Learning what a hemin receptor asks of a minibinder, one swap at a time

The target is the hemin receptor from Hyphomicrobiales, or possibly one domain of it, and the binder is a 74-residue minibinder.

Target sequence: MTPDQVLLLRSGFDKLRPISEQAAALFYARLFEIEPEARILFKSPMPEQGRKLMATLASVINGIDEMHLMRPAVQNLGRRHHGYGVTQAHFVPVGVALLWMLERCLGDDFTPAARDAWLAAYTALADIMMHAE

Starting binder sequence: MEEDLSPEEQRERAREFVRLFNEFANSGSEDALRRIARMAGAPGVPDDPGSPAYGIALVLLTLYYLKYLEILRR

In silico complex, binder last:
Amino acid sequence: MTPDQVLLLRSGFDKLRPISEQAAALFYARLFEIEPEARILFKSPMPEQGRKLMATLASVINGIDEMHLMRPAVQNLGRRHHGYGVTQAHFVPVGVALLWMLERCLGDDFTPAARDAWLAAYTALADIMMHAE
Amino acid sequence: MEEDLSPEEQRERAREFVRLFNEFANSGSEDALRRIARMAGAPGVPDDPGSPAYGIALVLLTLYYLKYLEILRR
Repeated sequence: MTPDQVLLLRSGFDKLRPISEQAAALFYARLFEIEPEARILFKSPMPEQGRKLMATLASVINGIDEMHLMRPAVQNLGRRHHGYGVTQAHFVPVGVALLWMLERCLGDDFTPAARDAWLAAYTALADIMMHAE
Repeated sequence: MEEDLSPEEQRERAREFVRLFNEFANSGSEDALRRIARMAGAPGVPDDPGSPAYGIALVLLTLYYLKYLEILRR
């Protein structure tokens, strides 16, 4: 992640914050369209659960350059737990839903550079969860 | 509810989540998995680790793990 990419992530999130319930609703709608079974992870698409998701994304963005702190635990999970086996396929529905929501919420502010920044962050998370070093 | 917690209560919650996540990651504890899912607001995690929803649950729980790590660094 470059410093410019980090700034793009933070700028995008600042724009999402005042519409966080709407952003979360778009994310859930797309996620459930792609993977209907994901509905069981949520009691209902409630405003509170949407605010929790957006707050969680804010914290992740604030700690994006600290991902190395999670790496040992996540890598051990992949090695020790047979059923954990998180694959690229598991990240696809979440990533597609996330990018779709960002495009709808940010409009013209979702430039190719902003899209690349969000994809780079999501890919870094996926790489940590799928690969041991 | 969580947003109403004092800074120390938020750190206590974060420490518990991180401890349980690490327990799950290191030992495969199903009890730890159910408890971190409950802390994240999920009613449960699918029983079949091969299901797409199980993988999505793990992705989302890892996001919460990052959140709580960030809180503990404050």

Every structure and every verdict on binding below is computed from a modelled interface, not measured at the bench.

The first variant carries L60N/E70Q, two swaps on the binder's helix 3. Scored against the starting design, which is the first incumbent, its predicted binding is judged about equivalent, so the incumbent stays. Leu60 packs on the target's Phe42, and Asn60 still does. Glu70 only brushes the target's Ser59, Asn62 and Gly63, whereas Gln70 packs on Ser59 and hydrogen-bonds to both its side chain and its backbone. Glutamine's neutral, polar side chain probably suits this polar patch, but the new bonds bring no clear predicted gain. Because the swaps came together, neither effect can be separated.

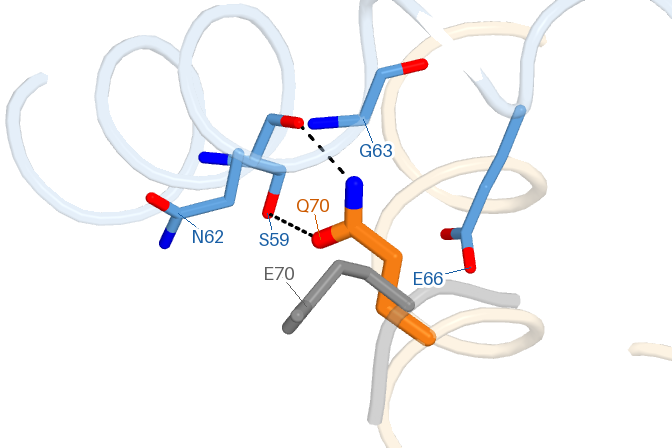
E70Q on the binder, with the old side chain in gray, the new one in orange and the target's Ser59, Asn62, Gly63 and Glu66 in blue. Throughout, dashed lines are the polar contacts of just the one model drawn; the text follows the consensus of the predictions, so the two can differ.

The next variant is A25G/L63Y, with one swap on helix 1 and one on helix 3. Its predicted effect on affinity is strongly detrimental, and the incumbent stays. Before the change, binder Ala25 packs on the target's Ala73 and Leu77, while Leu63 packs on Val60. Afterwards the model cannot place the binder reliably, so there are no new contacts to interpret. Tyrosine is bulkier and more polar than leucine, which may be hard to accommodate beside Val60, but glycine's loss of a side chain could matter too. The pair does not tell us which swap does the harm.

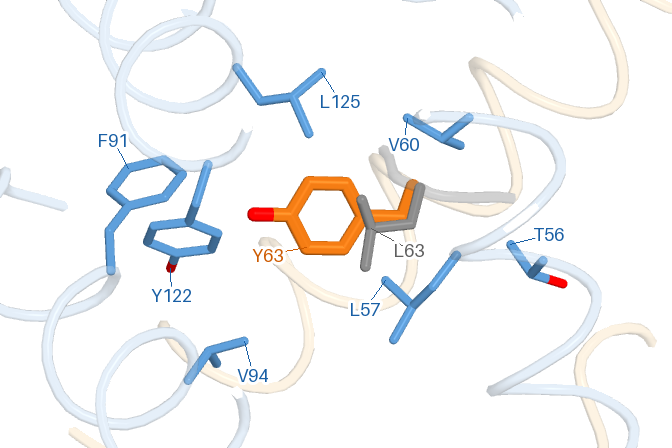
L63Y on the binder, shown with the target's Thr56, Leu57, Val60, Phe91, Val94, Tyr122 and Leu125.

A53K/G55L changes two positions near the start of helix 3. Predicted affinity is greatly diminished versus the incumbent, which is kept. Binder Ala53 packs on the target's Glu37, and Gly55 lies lightly against His90. Once again the model offers no trustworthy placement for the variant. Lysine's positive charge could in principle suit Glu37, so charge alone does not explain the result. Leucine is much larger than glycine and may crowd the surface near His90, though the double swap cannot confirm that.

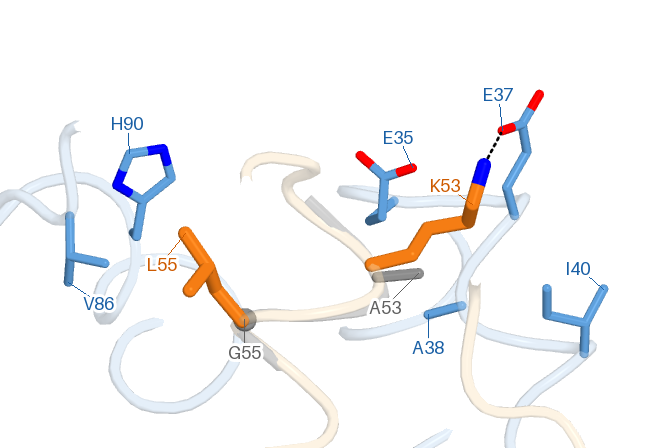
A53K and G55L on the binder, shown with the target's Glu35, Glu37, Ala38, Ile40, Val86 and His90.

A57L is a single swap on helix 3. The predicted change in binding is essentially none, and the incumbent is not replaced. Ala57 packs on the target's Leu41, and Leu57 does the same. Elsewhere, binder Phe21 gains packing on Val74, Ala53 on Ile40 and Leu58 on Met129, while Ile56 loses Pro93. The extra hydrophobic size seems to be tolerated here without adding much, since the partner at this position is unchanged.

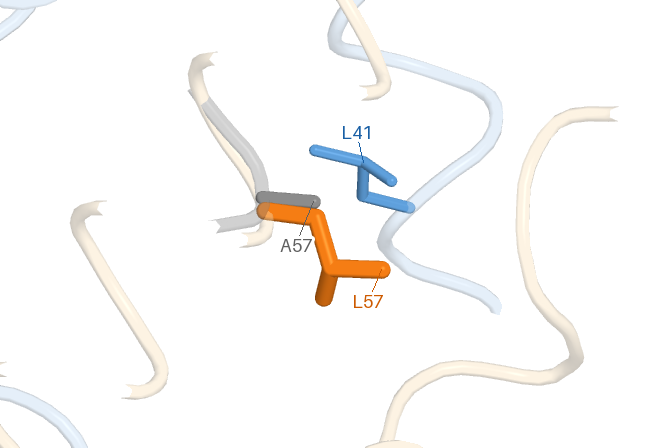
A57L on the binder, shown with the target's Leu41.

M1Y/Y65L pairs a swap at the binder's first residue with one on helix 3. Scored against the incumbent, its predicted binding is judged worse, and it is set aside. Tyr1 now packs on the target's Glu48, which Met1 only grazed. Tyr65, however, had packed on Met70 and Ala73, and Leu65 manages only a light touch on Leu77. Leucine is smaller than tyrosine and has no aromatic ring, so lost packing at position 65 is a plausible reason. It remains an inference, because M1Y was changed at the same time.

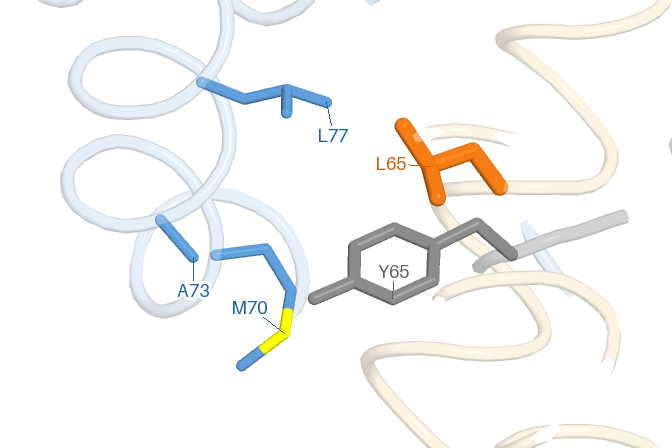
Y65L on the binder, shown with the target's Met70, Ala73 and Leu77.

F24I/G44K combines a helix 1 swap with one in the loop before helix 3. No clear effect on affinity is predicted, so the incumbent stays. Phe24 packs on the target's Leu77, while Ile24 makes only slight contact with Leu77 and Arg80. Lys44, like Gly44 before it, rests lightly near Ile40 and Leu41. Nearby, binder Phe21 picks up Val74, Leu58 picks up Leu77 and Thr62 picks up Leu125. These gains may offset the weaker packing of the smaller Ile24, but the pair leaves each swap's share unknown.

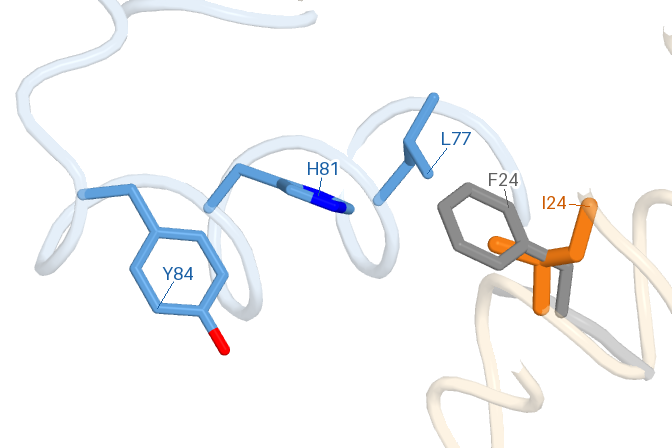
F24I on the binder, shown with the target's Leu77, His81 and Tyr84.

P43H/A53Y changes the loop and helix 3 together. Predicted affinity is diminished versus the incumbent, which carries on unchanged. His43 keeps the packing of Pro43 on the target's Leu41, Phe42 and Lys43, and adds a backbone-to-backbone hydrogen bond with Leu41. Tyr53 packs on Glu37, as Ala53 did, and also on Ala38. Yet contacts drop out around them: Pro46 leaves Ile40, Pro52 leaves Glu35 and Ile56 leaves Leu41. One possible reason is that tyrosine's bulk disturbs its neighbours, though the histidine was introduced alongside it.

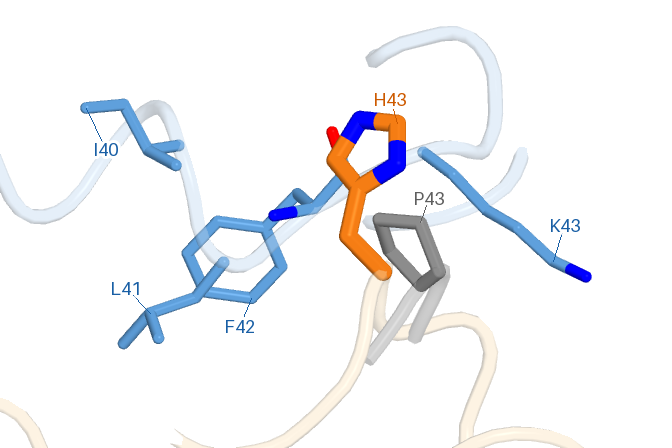
P43H on the binder, shown with the target's Ile40, Leu41, Phe42 and Lys43.

P46F is a lone swap in the same loop. The predicted change in binding is a decrease, and the incumbent holds. Pro46 packs on the target's Ile40, but Phe46 finds no lasting partner on the target at all. Binder Pro43 also gives up its packing on Leu41 and Lys43, while Val45 gains Leu41. The larger aromatic ring is probably a poor fit for this spot, so its extra hydrophobic surface goes unused.

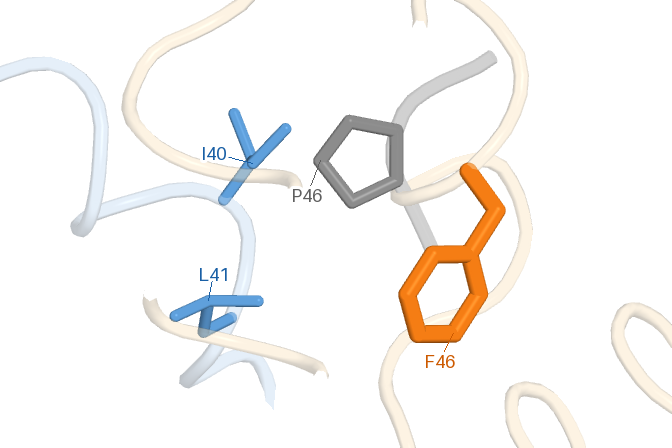
P46F on the binder, shown with the target's Ile40 and Leu41.

L66I exchanges one hydrophobic residue for another of the same size on helix 3. Scored against the incumbent, its predicted binding is judged equivalent, and it is not adopted. Both Leu66 and Ile66 pack on the target's Val60 and Met70. The only other change is that binder Ile56 gains Ala38. With size and polarity nearly unchanged, a neutral prediction is unsurprising.

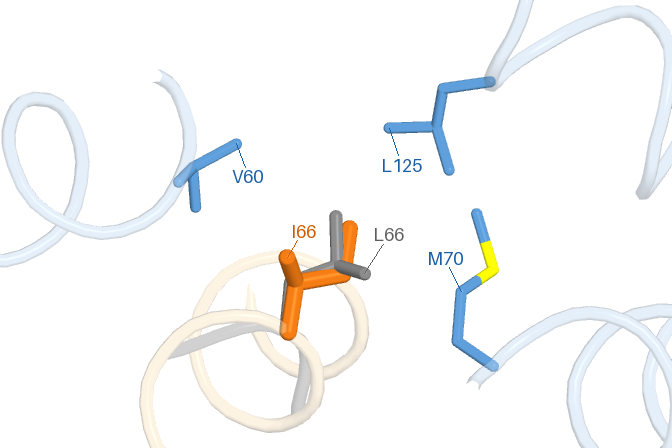
L66I on the binder, shown with the target's Val60, Met70 and Leu125.

P43A returns to the loop, this time alone. Little or no effect on affinity is predicted, and the incumbent remains. Pro43 packs on the target's Leu41, Phe42 and Lys43. Ala43 keeps Phe42 and Lys43, loses its packing on Leu41, and gains a backbone-to-backbone hydrogen bond with that same residue. Binder Gly41 also forms a backbone hydrogen bond to Gln49. The smaller side chain may give up some packing while the backbone bonds make up for it.

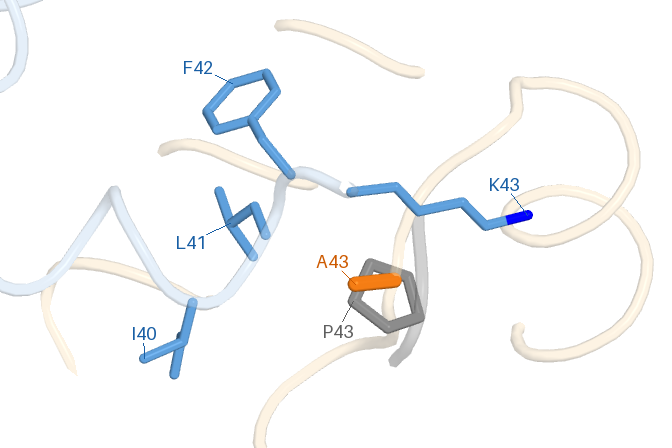
P43A on the binder, shown with the target's Ile40, Leu41, Phe42 and Lys43.

N26Y/P52N alters helix 1 and the start of helix 3. Predicted affinity is roughly retained from the incumbent, and neither swap is carried forward. Asn26 hydrogen-bonds to the target's Asn76. Tyr26 loses that bond, and its backbone bonds to Arg80 instead. Asn52 still packs on Glu35, as Pro52 did, and now hydrogen-bonds to it as well. A polar side chain plausibly suits the charged Glu35, but the trade at position 26 happens at the same time, so neither can be judged alone.

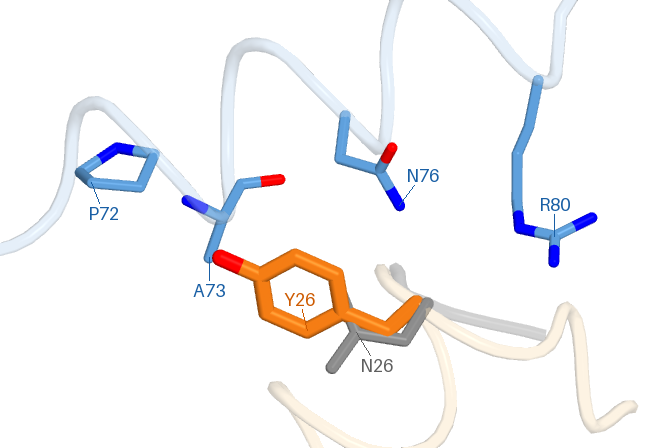
N26Y on the binder, shown with the target's Pro72, Ala73, Asn76 and Arg80.

P43D puts a negative charge in the loop. The predicted change in binding is about nil, so the incumbent stays. Asp43 still packs on the target's Lys43, and opposite charges may help there, but it no longer packs on Leu41 or Phe42. Its backbone pairs with that of Ile40. Farther off, binder Ile56 loses Leu41 and Tyr64 loses Thr56. The model seems to balance these exchanges rather than favor either residue.

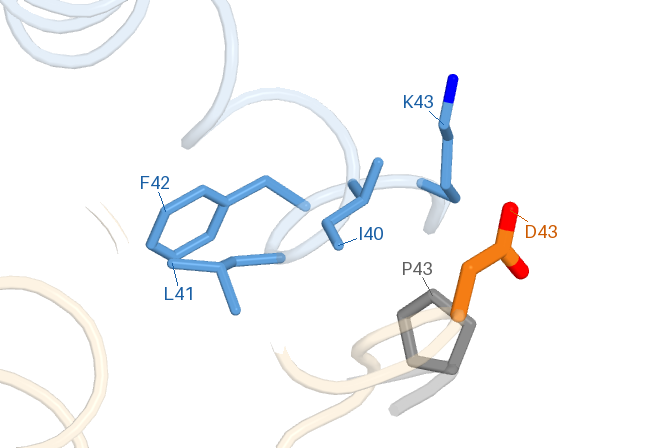
P43D on the binder, shown with the target's Ile40, Leu41, Phe42 and Lys43.

A53R/L58N places two polar residues on helix 3. Scored against the incumbent, its predicted binding is judged equivalent, and the swaps are dropped. Ala53 packs on the target's Glu37. Arg53 packs there too, forms a salt bridge with it, and reaches Ala38, Ile40 and Leu41. Leu58 had packed on Tyr84 and Val86, while Asn58 packs on and hydrogen-bonds to His81. Arginine's positive charge is a sensible match for Glu37, but any benefit could be hidden by the loss of hydrophobic packing at position 58.

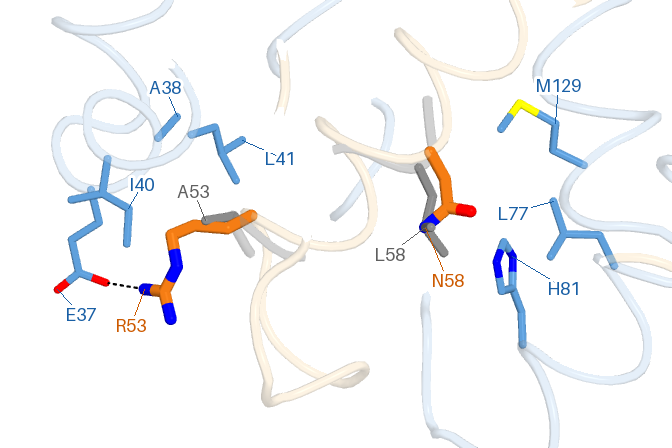
A53R and L58N on the binder, shown with the target's Glu37, Ala38, Ile40, Leu41, Leu77, His81 and Met129.

A53F tests the same helix 3 position by itself. Its predicted effect on affinity is strongly detrimental, and the incumbent is kept. Ala53 packs on the target's Glu37, but with Phe53 the model gives no dependable placement, so the new contacts are unknown. A large, uncharged aromatic ring is probably a poor match for the acidic Glu37. Here the loss belongs to a single swap.

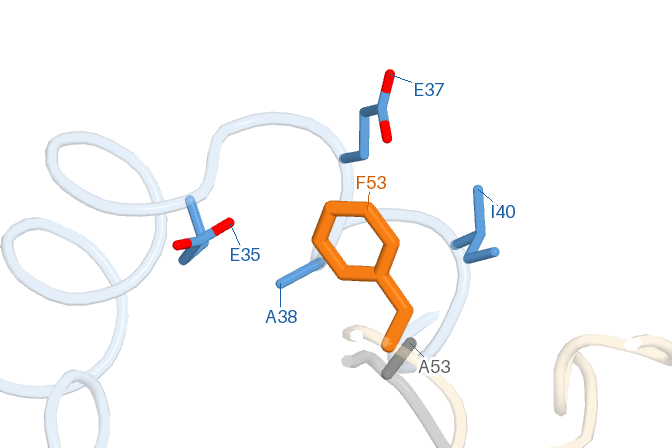
A53F on the binder, shown with the target's Glu35, Glu37, Ala38 and Ile40.

V59T, also on helix 3, substitutes a polar residue of similar size. Predicted affinity is about the same as the incumbent's, so nothing changes hands. Val59 packs on the target's Phe91 and Val94. Thr59 keeps Val94, loses Phe91, and gains Tyr122 and Met129. Binder Glu70 also forms a hydrogen bond to Asn62. Threonine's similar size probably lets it fit, and its new neighbours may compensate for the lost one.

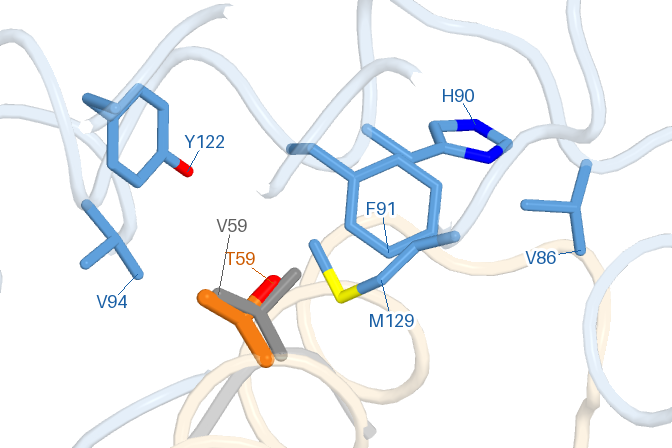
V59T on the binder, shown with the target's Val86, His90, Phe91, Val94, Tyr122 and Met129.

A42V is a single swap in the loop before helix 3. The predicted change in binding is a large increase, and this variant becomes the new incumbent, so Val42 is carried forward. Ala42 packs on the target's Leu41, and Val42 packs on both Leu41 and Phe42. The loop gains backbone hydrogen bonds too, from binder Gly41 to Gln49 and between Gly44 and Leu41. Binder Phe21 adds Val74, while Pro43 gives up Leu41. The likely reason is that valine's larger hydrophobic side chain covers more of this greasy patch.

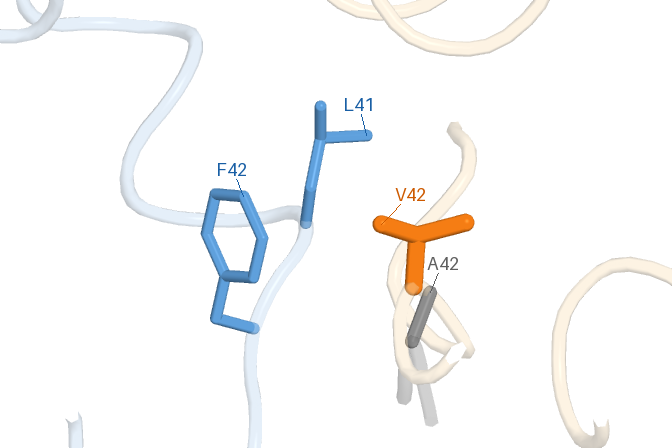
A42V on the binder, shown with the target's Leu41 and Phe42.

V59I/L60F builds on Val42 with two larger hydrophobic residues on helix 3. Scored against the new incumbent, its predicted binding is judged better, so it takes over and both swaps are kept. Ile59 packs on the target's Phe91 and Val94, just as Val59 did. Phe60 keeps Leu60's packing on Phe42 and adds Tyr28. The one listed loss is binder Ala25's contact with Ala73. Aromatic packing on Tyr28 and Phe42 is a plausible source of the gain, but since the swaps arrived together, Ile59 may contribute as well.

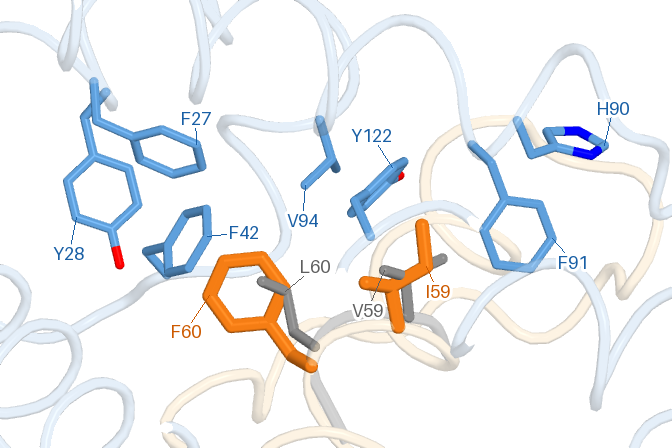
V59I and L60F on the binder, shown with the target's Phe27, Tyr28, Phe42, His90, Phe91, Val94 and Tyr122.

N22R/G55A changes helix 1 and helix 3 of this improved design. No clear effect on affinity is predicted, and the incumbent stays. Arg22 touches the target's Ala73 as lightly as Asn22 did. Ala55 packs on His90, where Gly55 made only faint contact. Binder Ile59 and Thr62 both gain Met129, while Leu58 loses Val86. Alanine's small added side chain appears to be tolerated at position 55, but the contacts do not show why the gains count for so little.

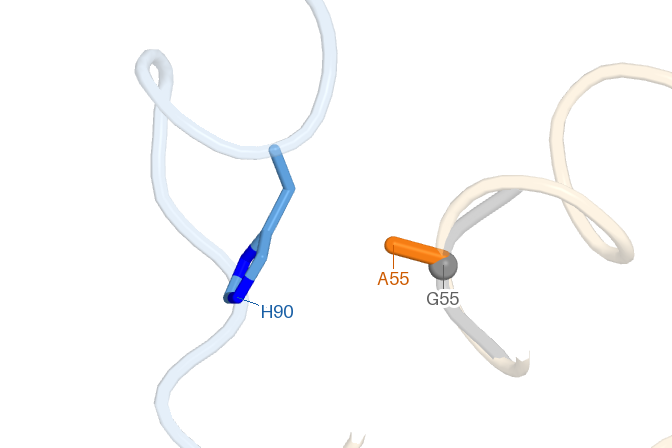
G55A on the binder, shown with the target's His90.

P43D is now tried again, on the improved background. Predicted affinity is about retained from the incumbent, and Pro43 stays. Asp43 packs on the target's Lys43, as Pro43 does, and forms a backbone-to-backbone hydrogen bond with Leu41. Binder Ile59 gains His90 and Met129, and Phe60 gains Phe27, while Leu58 loses Leu77. The charge match with Lys43 is plausible, yet in neither background does it produce a clear predicted advantage.

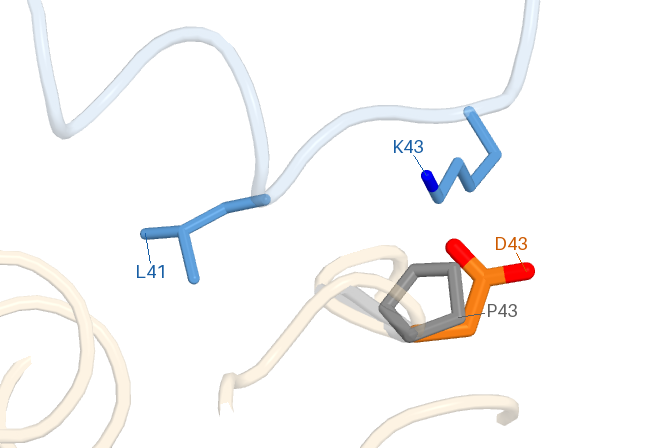
P43D on the binder, shown with the target's Leu41 and Lys43.

The overall best is therefore the design carrying A42V/V59I/L60F, predicted to bind far better than the starting design.

Final binder sequence: MEEDLSPEEQRERAREFVRLFNEFANSGSEDALRRIARMAGVPGVPDDPGSPAYGIALIFLTLYYLKYLEILRR

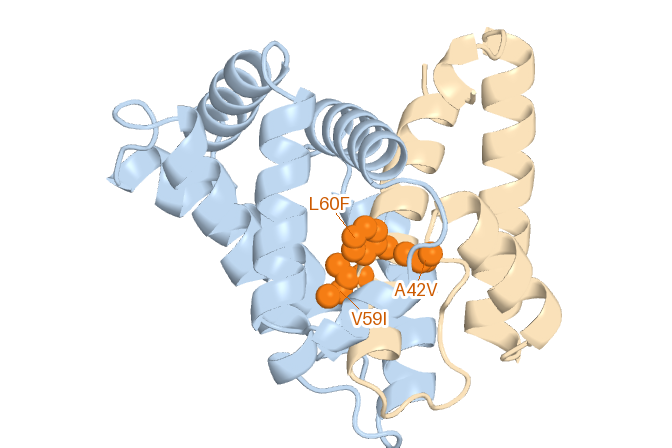
The whole final complex, with the target in pale blue, the binder in pale orange, and the side chains that differ from the start, at positions 42, 59 and 60, as orange spheres.

What does this target want from a binder? The predictions favor a mostly hydrophobic helix 3, supported by helix 1 and the loop before helix 3. At binder position 42, a medium-sized hydrophobic residue is the clearest lesson: valine alone brings a large predicted gain over alanine against the target's Leu41 and Phe42. At positions 59 and 60, isoleucine and phenylalanine work well together beside Phe91, Val94, Tyr28 and Phe42, though their separate shares are unknown. Threonine at 59 is also tolerated.

Keep a hydrophobic residue at 66, where leucine and isoleucine are predicted to perform alike against Val60 and Met70. Retaining Tyr65, which packs on Met70, Ala73 and Val74 in the final model, and Leu63 is prudent, although the losing swaps at both positions had companions. Position 43 is forgiving: proline, alanine and aspartate come out about level, and histidine was tested only in a losing pair.

Avoid phenylalanine at position 46, where proline does better against Ile40, and at position 53, beside Glu37. Tyrosine at 53 also appeared in a losing pair. Arginine there is tolerated alongside L58N, but lysine failed alongside G55L, so a positive charge is no guarantee. The broader lesson is to add hydrophobic size where the target offers a greasy partner, and to be wary of bulk where it does not fit.